# Substitutions in a nanobody designed against a PemK/MazF family toxin

The target is a type II toxin-antitoxin system PemK/MazF family toxin from Faecalibacterium prausnitzii.

Target sequence: MNGCFHRGEIYHILPEDNETGSEQYSGRPAIIVSNEANNKFAPTLEVVYLTTKPKKALPTHVSIEAARFRSIALCEQVHTVAKTRVGDYIDKLSKYEVEDVDAAIVISLGLENALAAARK

Starting nanobody, numbered sequentially: QVQLAESGGGLVQAGGSLRLSCAASGRTSSINTMGWFRQAPGKERDFVAGIFVSVGYTYYADSVKGRFTITRDNYKNTLYLQMDSLKPEDTAVYYCKGLQLSASGSYLERVWGQGTLVTVSS

Modelled complex:
């Protein structure tokens, strides 16, 4: 469904092998972070997974209130997923949560100096 | 750990100017970004302007570009929003926001000020 996905929306992302023996989907919640042109036209999305228990403490983890319970966005781990793996819609980030995730991605990729240098 | 306090809101006529301040206190060295959001009645908090503290890169919502200017005084740990050419649609409660490294160093967390009301009359 082209044009159905937008930055900041949270979906379950289903396992890649689509197990035939599973009685239910076992998806992981993730935030769409790819740009709108990608979301409309490409067969894949870039996503950041949410977790309630990160294995390591990292300064690129962002606290998320959306999705009804405390979650942490793992902004250092951007993943490419096929649109065919996208399961149920969960929620969308507030505008300030999108800004936090964007900031954390910029920090994680070391882009602050590149942004400052591009300013004229 | 960080506390934010806004000031400078008030009533102003359309076309006028106002300067908002946000004083940061506490563990201010942990702040990565700061910014301004605003909330009109019945709407969610909306982005106005932001700054990456370490490099001074500023960015703005389209609706305020060219009219609003965000700056920061590193010595005073104070964020400013200069608002020029004000319009009635700029009427809102303005909130200062920080994104800081948690005390444990484990994640980034949001900090909000209490808000300051800006009313722009026609």
């Amino acid at each position: 469904m082209n044009g159905c996905f937008h930055r900041g929306e949270i979906y379950h992302i289903l396992p890649e092998d689509n197990e035939t023996g599973s009685e239910q989907y076992s998806g992981r919640p993730a935030i769409i972070v790819s740009n709108e042109a990608n979301n409309k036209f490409a067969p894949t999305l870039e996503v950041v997974y949410l977790t309630t228990k990160p294995k390591k403490a990292l300064p690129t983890h962002v606290s998320i209130e959306a999705a009804r319970f405390r979650s942490i966005a793992l902004c250092e781990q951007v993943h490419t997923v096929a649109k065919t793996r996208v399961g149920d819609y969960i929620d969308k980030l507030s505008k300030y949560e999108v800004e936090d995730v964007d900031a954390a991605i910029v920090i994680s990729l070391g882009l602050e100096n590149a942004l400052a240098a591009a300013r004229k | 750990q960080v506390q934010l306090a806004e000031s400078g809101g008030g009533l102003v006529q359309a076309g006028g100017s106002l300067r908002l301040s946000c004083a940061a206190s506490g563990r201010t060295s942990s702040i990565n970004t700061m910014g301004w959001f605003r909330q009109a009645p019945g709407k969610e908090r909306d982005f106005v302007a932001g700054i990456f503290v370490s490099v001074g890169y500023t960015y703005y919502a389209d609706s305020v570009k060219g009219r609003f200017t965000i700056t920061r005084d590193n010595y005073k740990n104070t964020l400013y929003l200069q608002m020029d050419s004000l319009k009635p649609e700029d009427t809102a409660v303005y909130y200062c926001k920080g994104l800081q490294l948690s005390a444990s160093g484990s994640y980034l967390e949001r900090v909000w000020g209490q808000g300051t009301l800006v009313t722009v009359s026609s």

All structures and effects described here are predictions, and none rests on a binding measurement.

## The target's helices and the P59 loop

R110E reverses a charge in the binder's CDR3, where R110 forms salt bridges with target E97 and D100, packs against Y96 and hydrogen-bonds to the S63 backbone. As a result, much predicted affinity is lost relative to the starting design, which remains the reference (the best design so far). No reliable pose emerges, plausibly because the acidic patch repels glutamate.

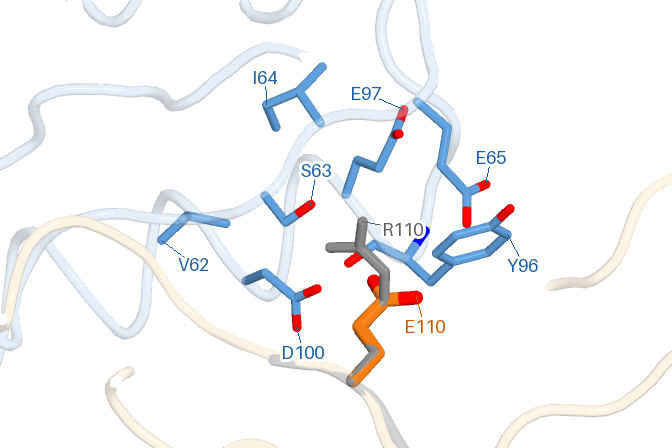
R110E, overlaid on the earlier pose, near target Y96, E97 and D100, with the old side chain gray, the new one orange and target residues blue. Dashes in these pictures mark polar contacts in a single prediction; the text goes by what most predictions agree on, which may be fewer bonds.

V55Y enlarges a CDR2 residue that rests on target E112 and A116. In this variant, the binder's predicted hold is far weaker. The model finds no convincing pose, and the ring may be too bulky to sit against this helix.

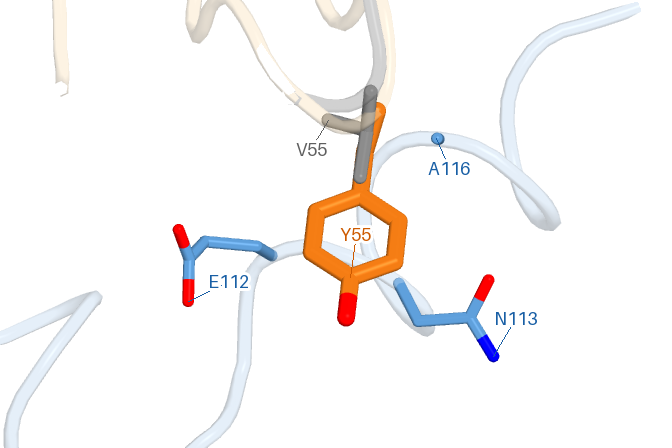
V55Y beside target E112, N113 and A116.

F52L/L108F alters two hydrophobic contacts: CDR2 F52 lies on target A103 and V106, while CDR3 L108 lies on P59 and A104 and pairs with the H61 backbone. Set against the reference, the variant is a weaker predicted binder. F108 adds backbone bonding to target S63 but leaves A104, L52 loses V106, and binder L101 loses P59. Poorer packing probably outweighs the added hydrogen bonding.

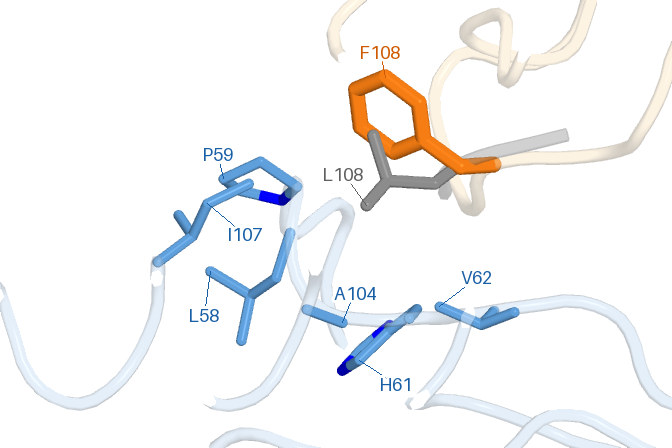
L108F among target P59, H61 and A104.

T58P/G105K/S106D changes CDR2 T58, which hydrogen-bonds to target R119, and CDR3 G105 and S106, which respectively graze P59 and pair with the L58 backbone. In its presence, predicted binding appears diminished. P58 only brushes target R119, K105 skims A57, and D106 rests on A57 without the backbone pairing. Either loss of hydrogen bonding could contribute.

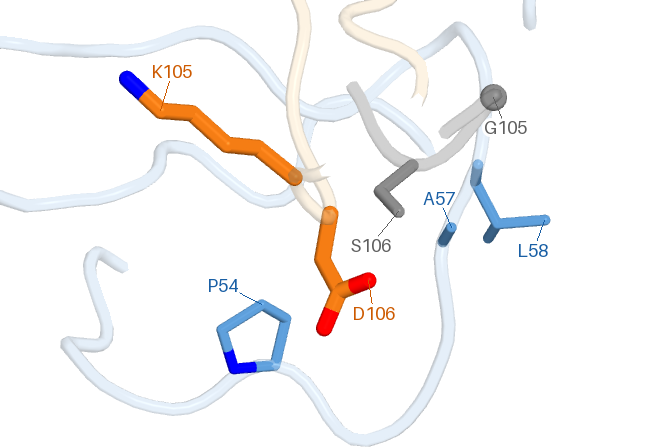
S106D and G105K near target A57 and L58.

## The acidic patch and the C-terminal helix

K97Q neutralizes a CDR3 lysine that forms salt bridges with target E99 and D100. It is likely a major setback. No dependable pose is found, suggesting that a neutral amide cannot replace the positive charge between these carboxylates.

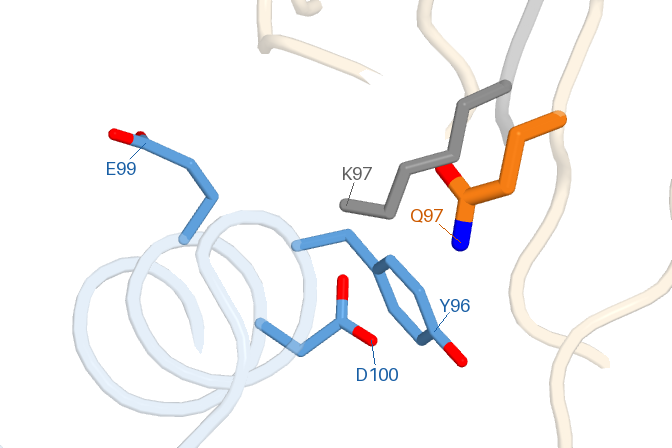
K97Q facing target E99 and D100.

Y57D replaces a CDR2 ring that lies against target L115 and R119. As a result, predicted affinity falls sharply. The complex cannot be modelled with confidence; a short, charged side chain presumably covers L115 poorly, even with an arginine nearby.

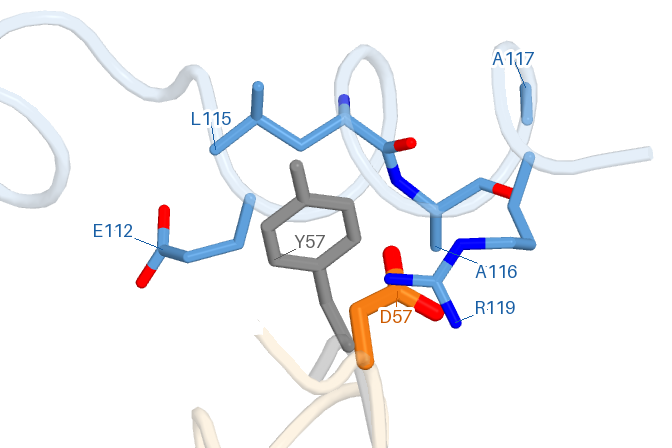
Y57D, overlaid on the earlier pose, near target L115 and R119.

T33N/L99N places amides at CDR1 T33, which grazes target A103, and CDR3 L99, which packs against D100. In this variant, the modelled hold is weaker. N33 hydrogen-bonds to target E99 and N99 to D100, but these bonds may not repay the lost leucine packing and the cost of shedding water.

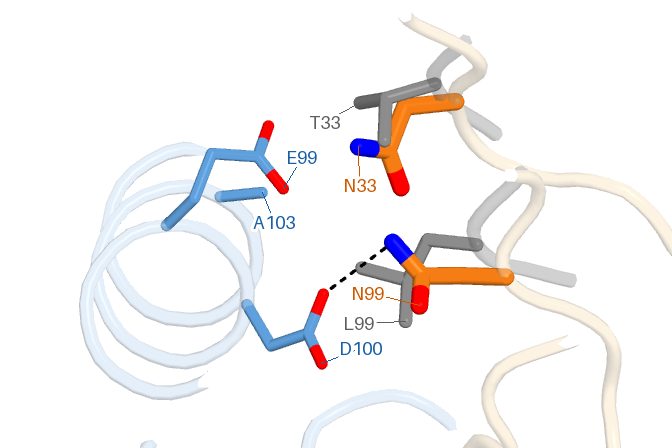
L99N and T33N near target E99, D100 and A103.

## The H61 strand and neighboring contacts

Y107L replaces a CDR3 tyrosine that packs against target H61 and hydrogen-bonds to R70. Set against the reference, this variant is a stronger predicted binder and becomes the new reference. L107 keeps the H61 contact and gives up the bond to R70. The contacts do not explain the gain, though leucine may fit the strand more easily.

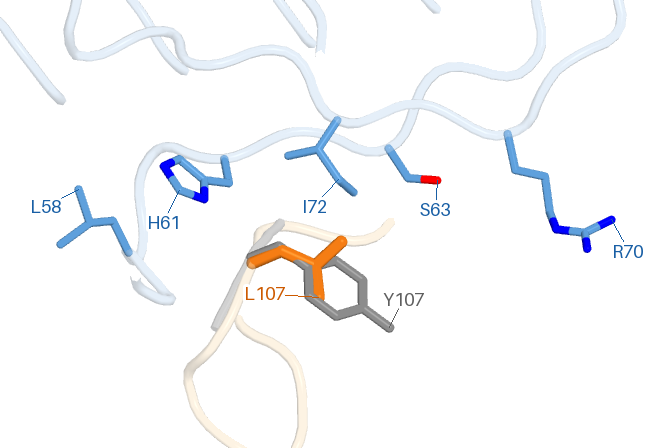
Y107L beside target H61, S63 and R70.

Y59L/L99N/L107M changes CDR2 Y59, which hydrogen-bonds to target E99, along with L99 over D100 and L107 over H61. With these substitutions, predicted binding appears greatly diminished. No credible pose remains. Weakened contact with both target E99 and D100 is a possible cause, but no substitution is isolated.

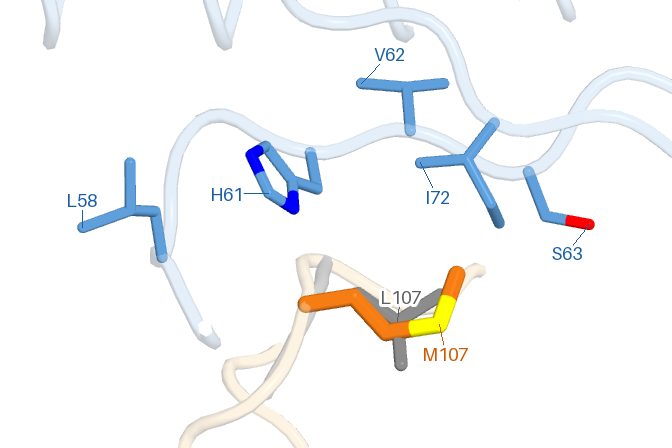
L107M near target H61 and S63.

N32K/L101V alters CDR1 N32, which lies on target I107, and CDR3 L101, which lies on P59. The pair is likely an improvement and is carried forward. Both positions keep their partners, while binder S106 loses a contact with A57, so the contacts offer no clear reason. Lysine's charge may suit the generally acidic helical face.

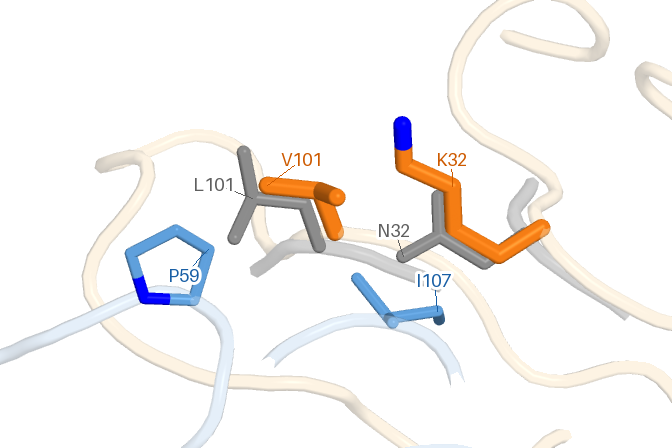
N32K and L101V with target I107 and P59.

## CDR2 and the flanks of CDR3

F52V/Y57V/S106Y replaces F52, now on target A103, V106 and E112; Y57, on L115; and S106, paired with the L58 backbone. As a result, much predicted affinity is lost. V57 contacts target L115, A116 and R119, and Y106 keeps the pairing and adds A57. However, V52 only skims E112, and binder S54 loses its hydrogen bond to that residue. The uncovered A103 and V106 surface is a plausible cause.

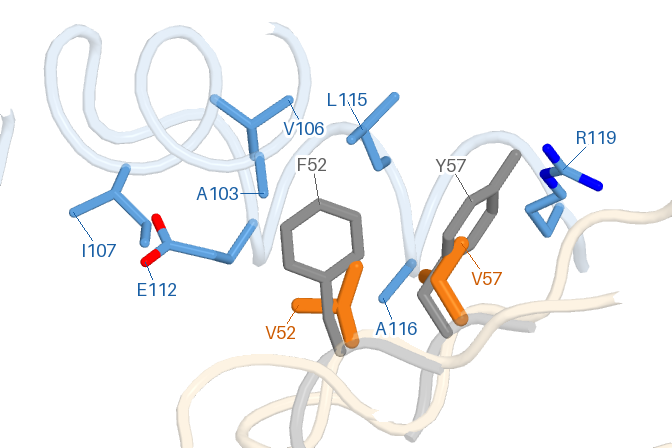
Y57V and F52V near target A103, V106, E112 and L115.

Y57F removes only the hydroxyl from the ring lying on target L115. In this variant, the predicted hold is essentially unchanged, and the reference keeps tyrosine. F57 packs against target L115 and R119, suggesting that the hydroxyl is dispensable.

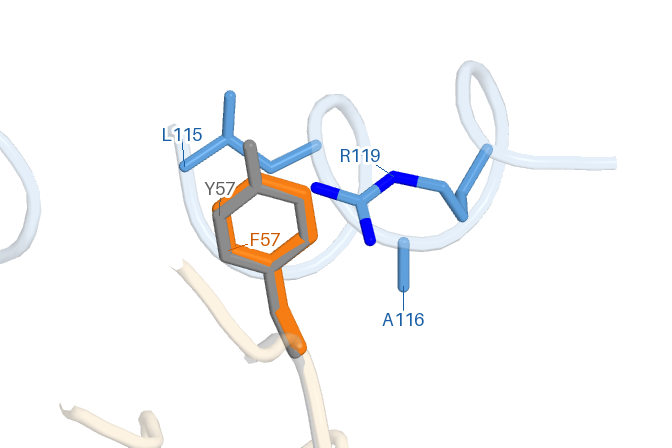
Y57F against target L115, A116 and R119.

R110S shortens the residue that contacts target Y96, D100 and the S63 backbone. Compared with the reference, the variant is a weaker predicted binder. S110 retains just a hydrogen bond to target D100, and binder Y59 and K97 lose their bonds to E99. Arginine therefore seems to support the surrounding polar network as well as its own salt bridge.

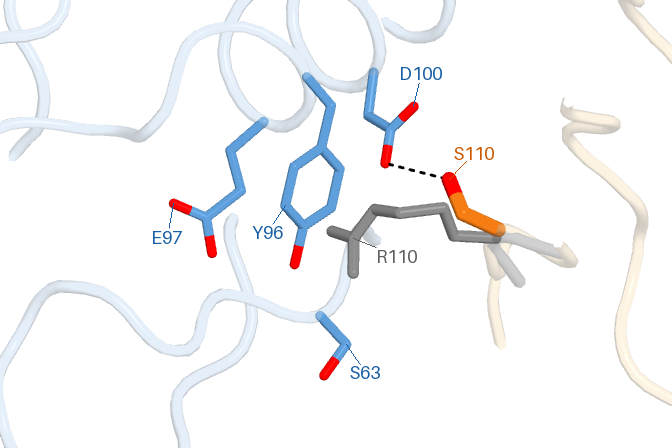
R110S near target S63, Y96 and D100.

F52N/L108I puts an amide in place of the ring on target A103, V106 and E112, and a beta-branched residue in place of the leucine on P59, V62 and A104. In their presence, predicted binding appears severely diminished. No trustworthy pose results. Asparagine may suit the hydrophobic surface poorly, or isoleucine may disturb the backbone pairing with target H61.

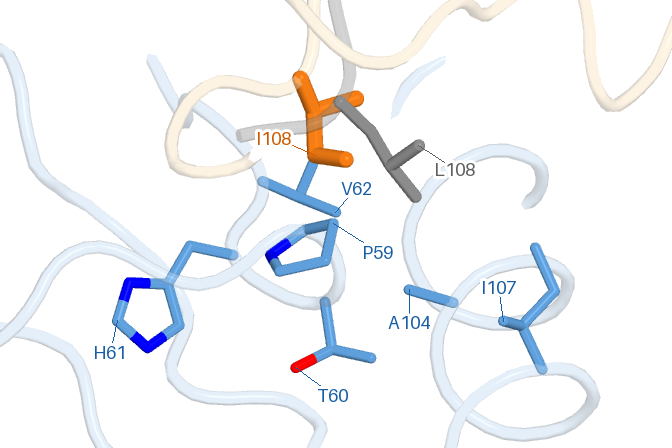
L108I, overlaid on the earlier pose, among target P59, H61, V62 and A104.

S54Q/V55G/Q100H changes CDR2 S54, which hydrogen-bonds to target E112; V55, which rests on E112, N113 and A116; and CDR3 Q100, which has no persistent target contact. The combination is likely an improvement and becomes the reference. Q54 packs against target E112, G55 just brushes N113 and A116, H100 still makes no lasting contact, and binder Y59 gains packing on E99. Less bulk at position 55 may let CDR2 settle, consistent with V55Y, although the individual effects are unresolved.

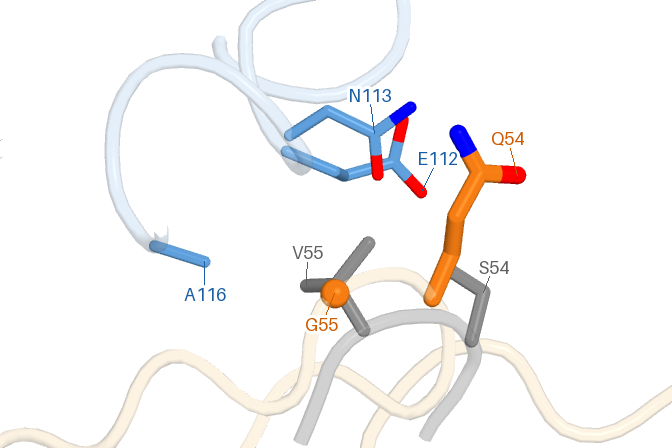
V55G and S54Q beside target E112, N113 and A116.

G105F/R110K replaces the glycine skimming target A57, L58 and P59 and the arginine contacting Y96 and D100. As a result, predicted affinity drops steeply. K110 keeps both contacts and F105 merely grazes A57, so the contacts do not account for the size of the loss. The loop may need glycine's flexibility, or lysine may be an inadequate substitute for arginine's broad, planar charged group.

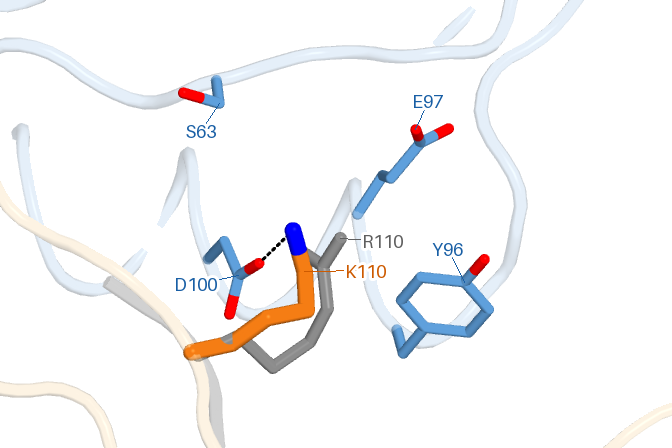
R110K near target Y96, E97 and D100.

Y57H/T58S/Y59F alters consecutive CDR2 residues: Y57 lies on target L115, A116 and R119, while T58 hydrogen-bonds to R119 and Y59 to E99. In this variant, the computed hold is weaker. H57 keeps the packing and adds a bond to the target L115 backbone, but S58 and F59 make only glancing contact with their partners. The lost hydrogen bonds at these two positions are the likelier cause.

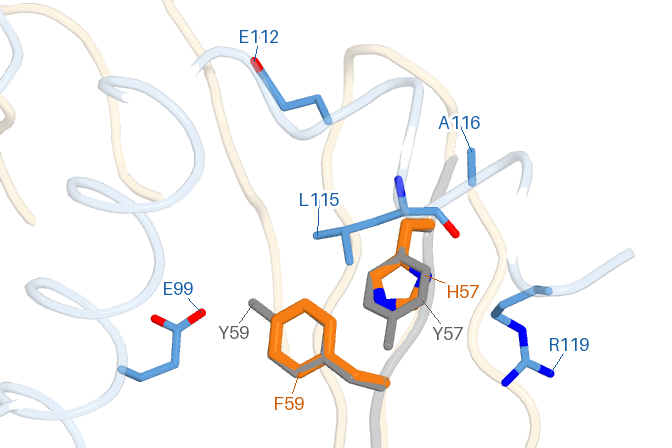
Y57H and Y59F near target E99, L115 and R119.

F52I/L107E replaces the ring on target A103, V106 and E112 and the leucine on H61 and S63. Set against the reference, this variant is a far weaker predicted binder. E107 keeps target H61, hydrogen-bonds to S63 and forms a salt bridge with R70, whereas I52 retains only E112. The new polar contacts apparently fail to offset the lost hydrophobic packing, and glutamate may carry a cost of its own.

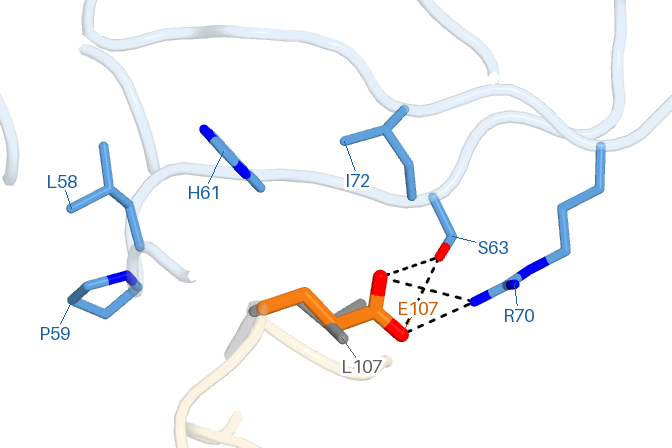
L107E among target H61, S63 and R70.

## The complete interface

The best design carries N32K/S54Q/V55G/Q100H/L101V/Y107L. It has a confidently modelled interface and is predicted to bind far better than the starting nanobody.

Final sequence: QVQLAESGGGLVQAGGSLRLSCAASGRTSSIKTMGWFRQAPGKERDFVAGIFVQGGYTYYADSVKGRFTITRDNYKNTLYLQMDSLKPEDTAVYYCKGLHVSASGSLLERVWGQGTLVTVSS

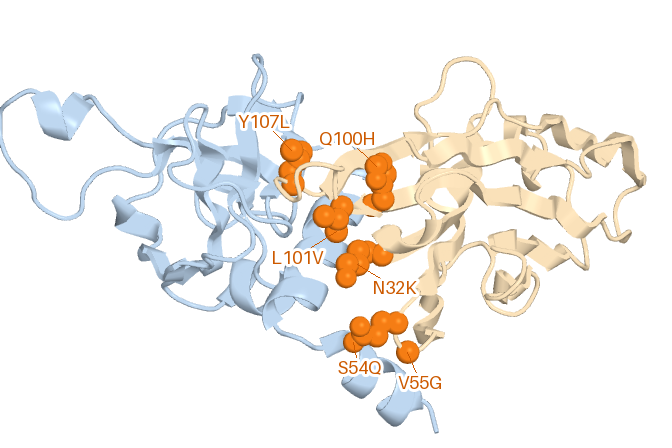
The final complex, with the target pale blue, the binder pale orange and side chains that differ from the start as orange spheres.

The predictions favor positive charge facing target E99 and D100, supplied by binder K97 and R110, with L99 packing alongside and the Y59 hydroxyl bonding to E99. Framework residues F37, F47 and W112 cover target Y96 and E99, and D46 pairs with K95.

Along the target's helices, the predictions favor phenylalanine at binder position 52 over A103 and V106, tyrosine or phenylalanine at 57 over L115, and threonine at 58 bonding to R119. At target P59 and H61, they favor leucines at binder 107 and 108, with the backbones of 106 and 108 paired to L58 and H61. K32, Q54, G55, H100 and V101 are favored only as parts of their combinations.

The predictions most clearly disfavor removing the positive charge at binder 97 or 110, a bulky ring at 55 and aspartate at 57. Every replacement of F52, G105 or L108 also fares worse, though always alongside other substitutions. New hydrogen bonds or salt bridges gained at the expense of existing packing bring no predicted benefit in these variants.